# Designing a minibinder against a Pseudomonas SinR family protein

This site on a SinR family protein from Pseudomonas poses a mixed chemical problem. A strand edge offers backbone groups for hydrogen bonding, while the side chains along it and on a nearby helix put hydrophobic surface next to charges of both signs.

Target sequence: MRLYQITYGGGKPQECPSLFERIKGYGTWCQAMDSTWIIVTQETAVQIRDNLRDVMDREDGLLVTRLHGEAAWKGLPTEVTQWLKT

Starting minibinder, 93 residues: SNAMFEKLTLKDAKEILEKLEKALKEKDSKFTLEIETKYAIYSFDVYQEDDGELWLKAFAEYKDGGGDFLIGIPLKEFIEELKEEIKEKEANQ

Structure prediction before any mutation:
Amino acid sequence: MRLYQITYGGGKPQECPSLFERIKGYGTWCQAMDSTWIIVTQETAVQIRDNLRDVMDREDGLLVTRLHGEAAWKGLPTEVTQWLKT
Amino acid sequence: SNAMFEKLTLKDAKEILEKLEKALKEKDSKFTLEIETKYAIYSFDVYQEDDGELWLKAFAEYKDGGGDFLIGIPLKEFIEELKEEIKEKEANQ
Repeated sequence: MRLYQITYGGGKPQECPSLFERIKGYGTWCQAMDSTWIIVTQETAVQIRDNLRDVMDREDGLLVTRLHGEAAWKGLPTEVTQWLKT
Repeated sequence: SNAMFEKLTLKDAKEILEKLEKALKEKDSKFTLEIETKYAIYSFDVYQEDDGELWLKAFAEYKDGGGDFLIGIPLKEFIEELKEEIKEKEANQ
């Protein structure tokens, strides 16, 4: 199982509800920030990107990054940090 | 150098090393360790990949705020880095 950070670089995330529904479809997910989700899946970053871009506007940005190695955080809600811990 | 190590005391670093070396020697793929120190709560989860190698997830929650983690690191590599940090801490005592 792999941990991925997904960042949406279009308009407001709430203006693309189909994107969030697809992200929730991975089953194990957390919204870390307004335009940032973290998911657990066996898929590759390319598979995730292709799955999510189908429900996005053509000019919107999407970055899928595997969380592997070192990361740091500040100012995240406790429910997010506890989700990351487990 | 790993930022997670900089906030460990020498005593806590040695305790972590001892427990992780035991897990490595015993090939304990269900090993978990949580240590609360003056500065942070550390959590270490050792897991096994398909090739039988042991890997580590380390998570630090700092009491003054924030945190960091390492994920997908070979346990042997983490132990080697921790040993080097302990030597450095001993030299600076």

All structures and binding outcomes here are computed predictions, not measurements. Target residues are always labelled as such, and all other residues and all mutations belong to the binder.

At the start, the binder's strand 4 pairs with the target's edge, with G67, F69 and I71 making backbone hydrogen bonds to target W73, A71 and G69. On strand 3, F59 lies against target W73, L84 and K85, while K57 and E61 make polar contacts with the helix. E34, on strand 1, forms a salt bridge with target K85. Each step mutates the best design so far, and only improvements are carried forward.

Step 1. For binding to the target, I71V is predicted to be about neutral, and it is not kept. Valine is one carbon smaller but also β-branched, and it preserves both the contact with target H68 and the backbone bond to target G69.

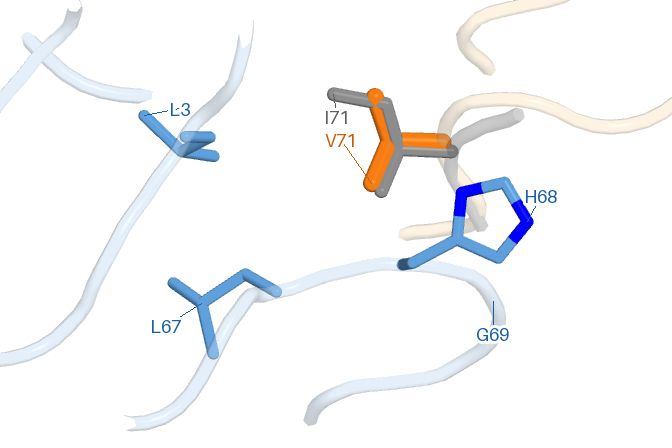
I71V beside target L3, L67, H68 and G69, with the old side chain gray, the new one orange and target residues blue. These views use one predicted model apiece and draw its polar contacts as dashes; the text follows the consensus of the predictions, so the two can differ.

Step 2. L70A is expected to weaken binding. Leucine on strand 4 rests against target E70, and with alanine the binder cannot be placed reliably. A methyl group is probably too small to cover the glutamate's nonpolar stem.

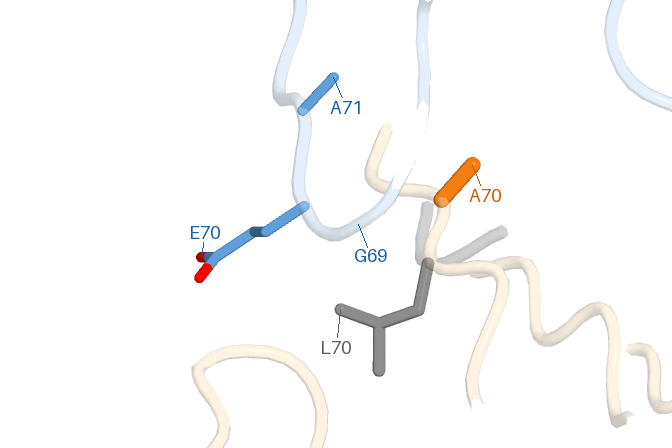
L70A laid onto the earlier design's pose, with target G69, E70 and A71.

Step 3. After G66F, modelled binding improves, and the mutation is kept. Glycine on strand 4 only grazes target W73 and K74, whereas the ring lies against target K74, plausibly along its hydrocarbon chain. Neighbouring G65 also gains a backbone bond to target G75, extending the strand pairing.

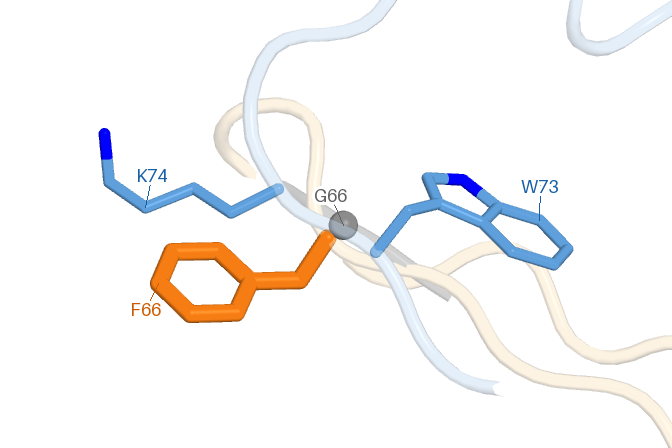
G66F with target W73 and K74.

Step 4. S43N/F59Y/F66A/L70T yields a looser predicted binder. A66 gives up the ring's contact with target K74, Y59 no longer reaches target L84, and E61 loses its bonds to target Q82 and K85. T70 gains contacts with target A71 and W73, apparently too little to compensate, while position 43 on strand 2 stays marginal.

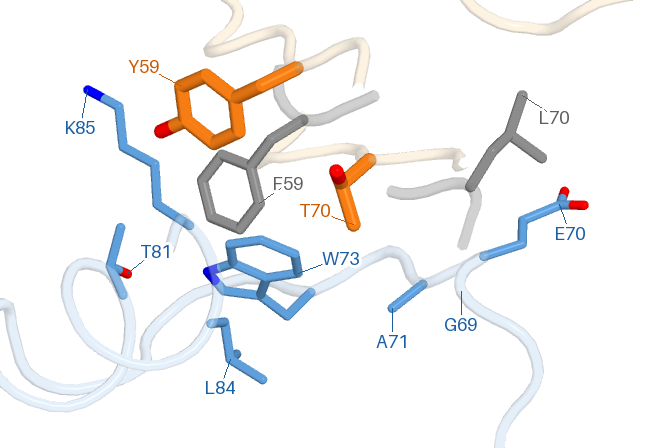
F59Y and L70T with target E70, A71, W73, L84 and K85.

Step 5. The model estimates that E34S/D68L/F69N greatly diminishes binding. No dependable complex emerges. Serine cannot keep the salt bridge to target K85, leucine alters the contact with target A72, and asparagine replaces a ring nestled among target L3, L67, A71 and W73. Any of these could contribute.

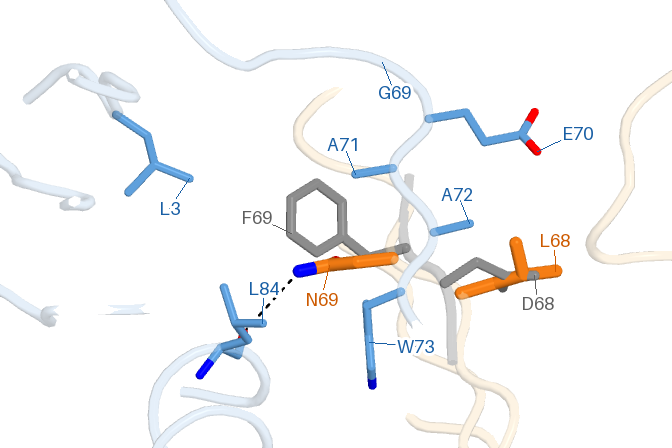
F69N and D68L with target L3, A71, A72 and W73.

Step 6. With E49Q/D68E/L70E/I73E, predicted affinity worsens sharply. The binder's placement becomes uncertain. E49 and I73 have no stable contacts beforehand, while D68 and L70 touch target A72 and E70. Loading strand 4 with glutamates may set up repulsion with target E70, besides removing the leucine that matters in step 2.

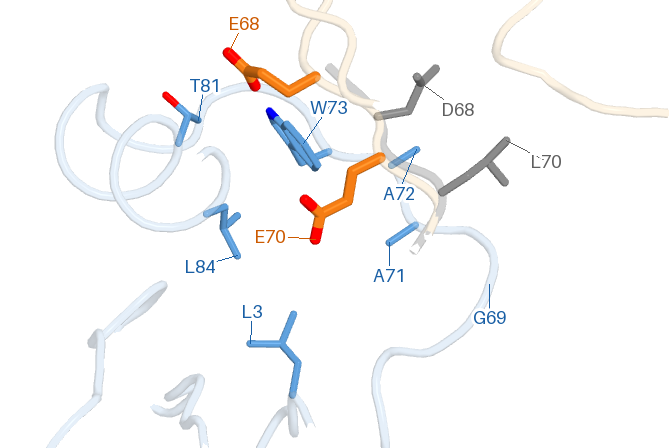
D68E and L70E laid onto the earlier design's pose, with target G69, A71, A72 and W73.

Step 7. For binding to the target, E34K/F59Y/F69L/I71D is predicted to be strongly detrimental. Without a trustworthy bound structure, the cause is open. K34 reverses a charge that pairs with target K85, D71 puts an acid where isoleucine meets target H68, and both phenylalanines touching target W73 change at once.

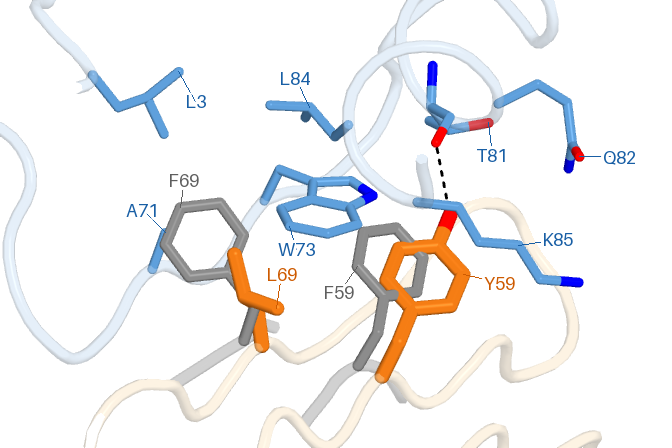
F69L and F59Y with target L3, A71, W73, L84 and K85.

Step 8. K57F/F66D/L70M/I71G is expected to weaken binding. F57 cannot make lysine's hydrogen bonds to the backbone of target L84 and K85. M70 only brushes the target, and G71 keeps its backbone bond but loses target H68. D66 still touches target K74 and bonds to target G75, while G65 shifts its bond to target W73. New contacts with target T81 apparently do not offset the losses.

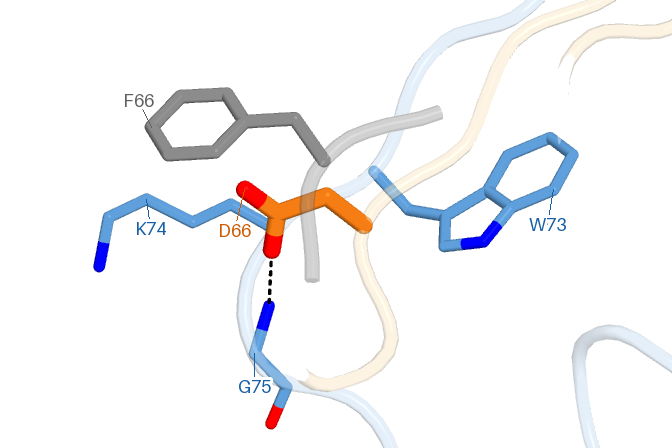
F66D with target W73, K74 and G75.

Step 9. After I41E, modelled binding deteriorates. I41, on strand 2, has no lasting contact with the target, and the variant has no reliable placement, so the contacts do not explain this result.

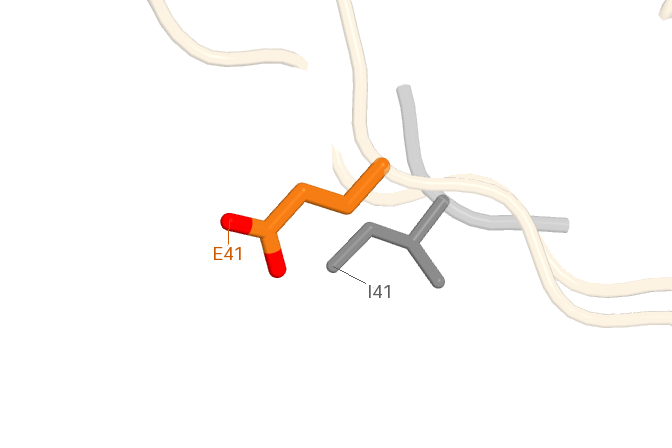
I41E, with no target residue close enough to be drawn.

Step 10. E49Q/F59L yields a looser predicted binder. The bound arrangement is left in doubt. E49 on strand 2 has no regular partner, whereas F59 covers target W73, L84 and K85. That makes F59L the likelier cause, though it is not tested alone.

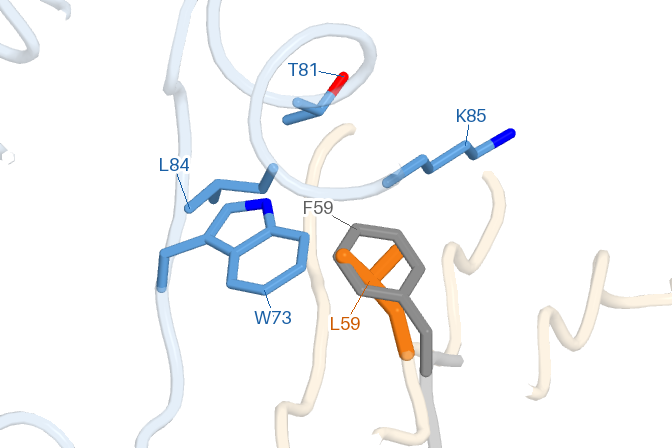
F59L with target W73, T81, L84 and K85.

Step 11. The model estimates that S43K/E61D/D68Y/F69L boosts binding, and all four mutations are kept. The longer K43 lies against target K85, and the shorter D61 trades target Q82 and K85 for a hydrogen bond to target T81. Y68 retains target A72 and adds packing and a hydrogen bond with target E70, as suits a ring bearing a hydroxyl. L69 keeps its backbone bond, though its side chain now meets only target W73. K57 also gains a bond to the backbone of target T86. No single mutation can be credited.

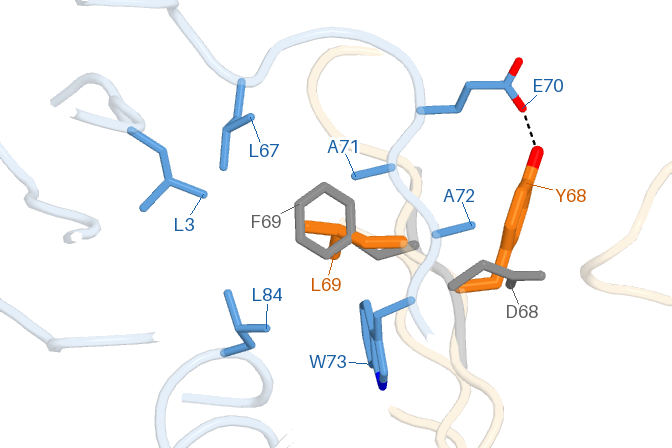
F69L and D68Y with target L3, L67, E70, A71, A72 and W73.

Step 12. With E34A/I41L/K57R/F59N, predicted affinity falls steeply. No convincing complex remains. A34 cannot pair with target K85, and N59 puts a polar amide where a ring covers target W73, T81, L84 and K85. Arginine may also fit lysine's backbone-binding site poorly, while position 41 has little contact to lose.

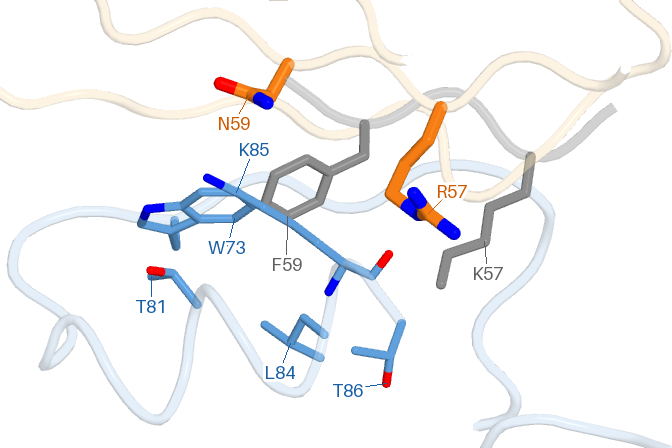
F59N and K57R with target W73, T81, L84, K85 and T86.

Step 13. For binding to the target, K43D is predicted to be highly detrimental. Yet aspartate keeps the contact with target K85 and adds a salt bridge to it. E34 and L70 lose packing against target K85 and E70 respectively, while I71 gains some elsewhere. These shifts do not explain so large a drop, but they show that a new salt bridge need not mean a better design.

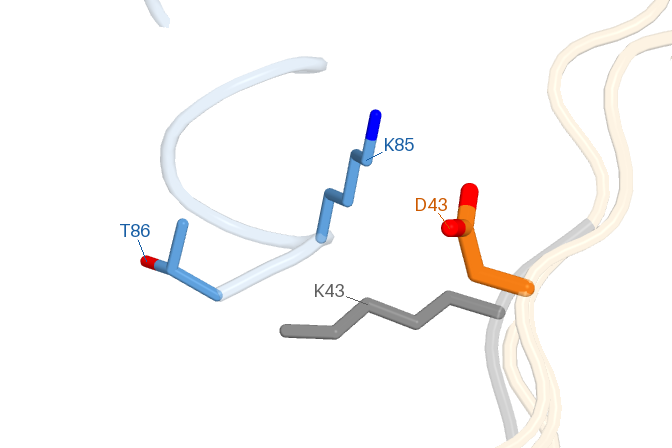
K43D with target K85 and T86.

Step 14. E34R is expected to weaken binding. A glutamate paired with target K85 becomes a positive charge close to it, so repulsion is a likely cause. F59 also loses contact with target T81.

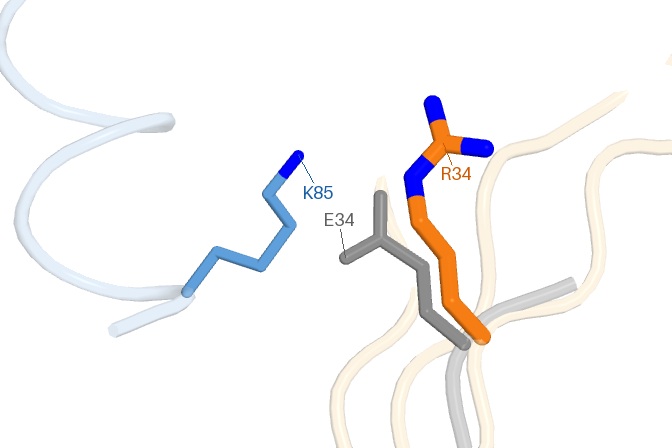
E34R with target K85.

Step 15. After I41E/F59V, modelled binding improves, and both mutations are kept. E41 hydrogen-bonds to target Q82 and forms a salt bridge with target K85, which also pairs with D61 and releases E34. The smaller V59 retains target W73 and K85 but gives up target T81 and L84. Since I41E alone fares worse in step 9, its effect seems to depend on its surroundings, perhaps V59 or the mutations of step 11.

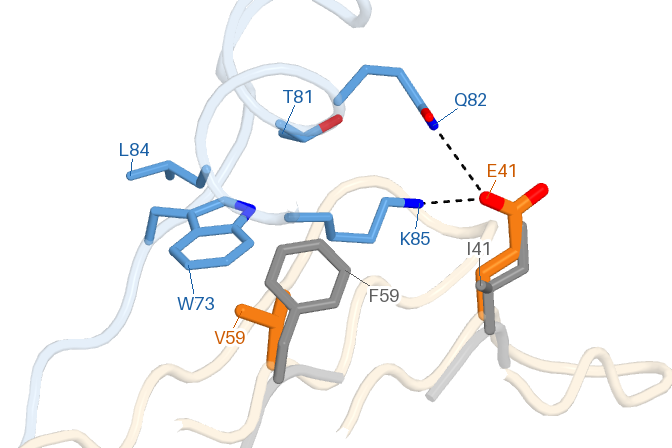
F59V and I41E with target W73, T81, Q82, L84 and K85.

Step 16. Y68K yields a much looser predicted binder. Tyrosine lies across target E70 and A72 and hydrogen-bonds to the former, whereas the lysine variant cannot be positioned with confidence. A complementary charge apparently cannot substitute for the ring and its hydroxyl.

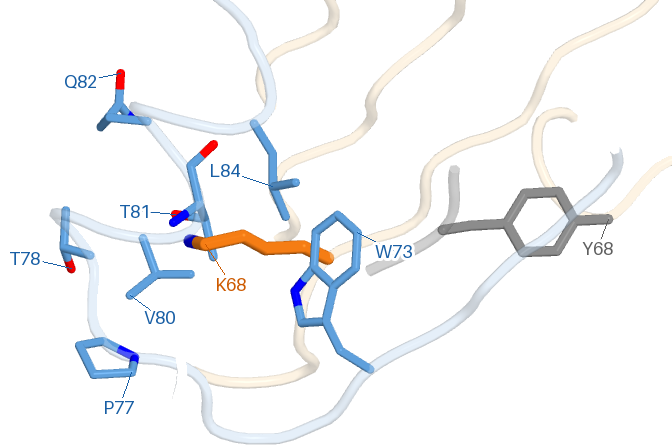
Y68K laid onto the earlier design's pose, with target W73, P77, T78, V80, T81, Q82 and L84.

Step 17. The model estimates that K57F/D61E/F66D/Y68P severely diminishes binding. The complex is too uncertain to read. The mutations remove the amine that bonds to target L84 and T86 and the rings against target K74 and E70, and they lengthen the acid facing target K85. Proline may also distort strand 4.

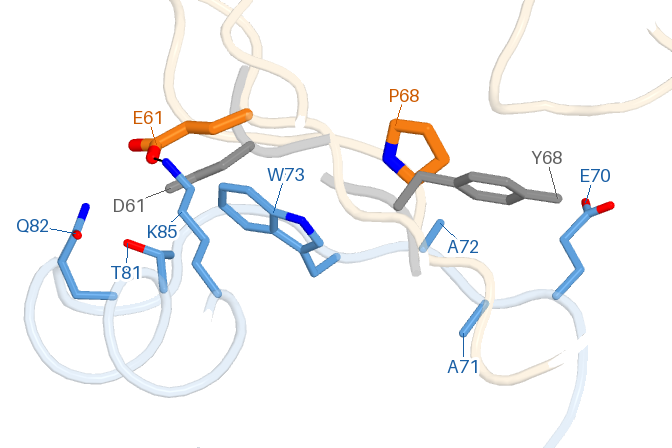
D61E and Y68P with target E70, A72, W73, T81 and K85.

Step 18. With E41D/G65A/G67P/I71V, predicted affinity worsens greatly. Proline has no backbone NH, and position 67 loses its strand bond to target W73. A65 loses the bond to target G75, and the shorter D41 no longer bonds to target Q82 or K85. V71 keeps its backbone bond and touches target L67 and H68, making it the least likely culprit.

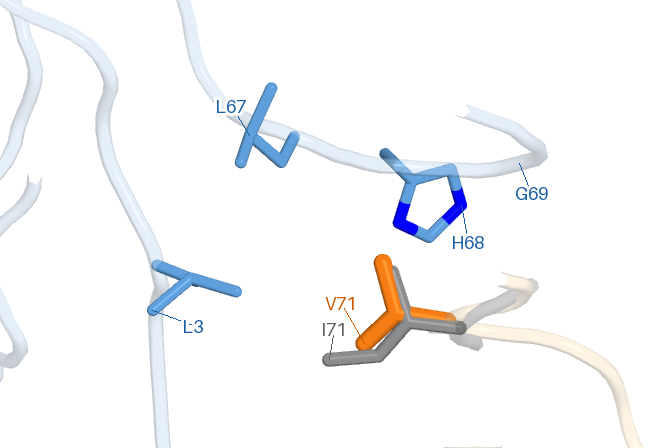
I71V with target L3, L67, H68 and G69.

Step 19. For binding to the target, E34D/D45T/I71V is predicted to be beneficial, and all three mutations are kept. V71 exchanges target L3 and H68 for target L67 while holding its backbone bond. Position 34 stays out of contact, and position 45 on strand 2 loses a faint touch on target K85. Y47, E49 and K57 newly engage target M1, so the gain may come indirectly, from a small shift in how the binder sits.

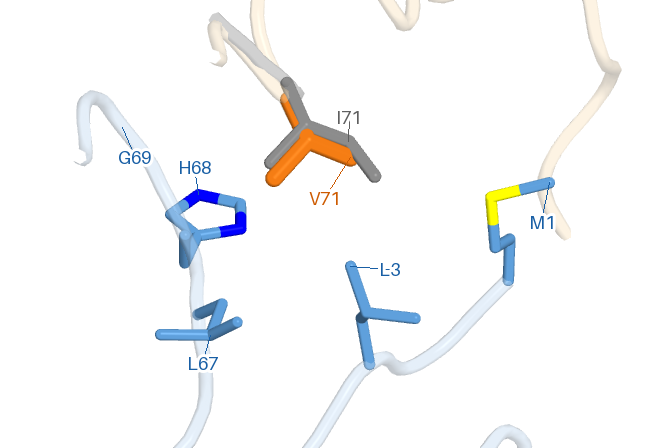
I71V with target M1, L3, L67, H68 and G69.

The best design overall is that of step 19, which is predicted to bind far better than the start. It carries E34D/I41E/S43K/D45T/F59V/E61D/G66F/D68Y/F69L/I71V.

Final sequence: SNAMFEKLTLKDAKEILEKLEKALKEKDSKFTLDIETKYAEYKFTVYQEDDGELWLKAVADYKDGFGYLLVGIPLKEFIEELKEEIKEKEANQ

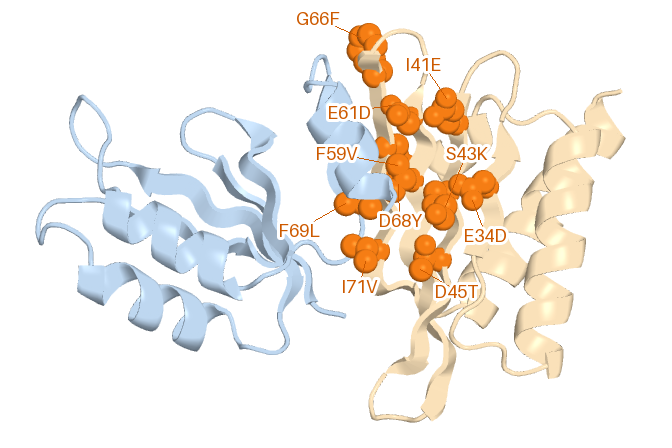
The whole final complex, with the target pale blue, the binder pale orange and side chains that differ from the start as orange spheres.

The predictions favor an unbroken strand pairing, with binder positions 65, 67, 69 and 71 bonded to the backbone of target G75, W73, A71 and G69. Along that strand they favor aromatic or aliphatic side chains, even opposite charged residues: F66 against target K74, and Y68 and L70 against target E70. Single mutations support each of these three. Positions 69 and 71 suit hydrophobic residues, with isoleucine and valine about equal at 71.

At the helix, the predictions favor the acids E41 and D61 around target K85, lysine at 43 alongside it, and K57 bonding to the backbone at the target's C-terminal end. Position 59 suits a nonpolar contact with target W73, though the preferred size seems to depend on its neighbours. Y47 and E49 add contacts with target M1. The predictions argue against alanine at 70, lysine at 68, aspartate at 43 and a positive charge at 34. Less directly, from combined mutations, they also discourage proline or a cluster of acids in the pairing strand.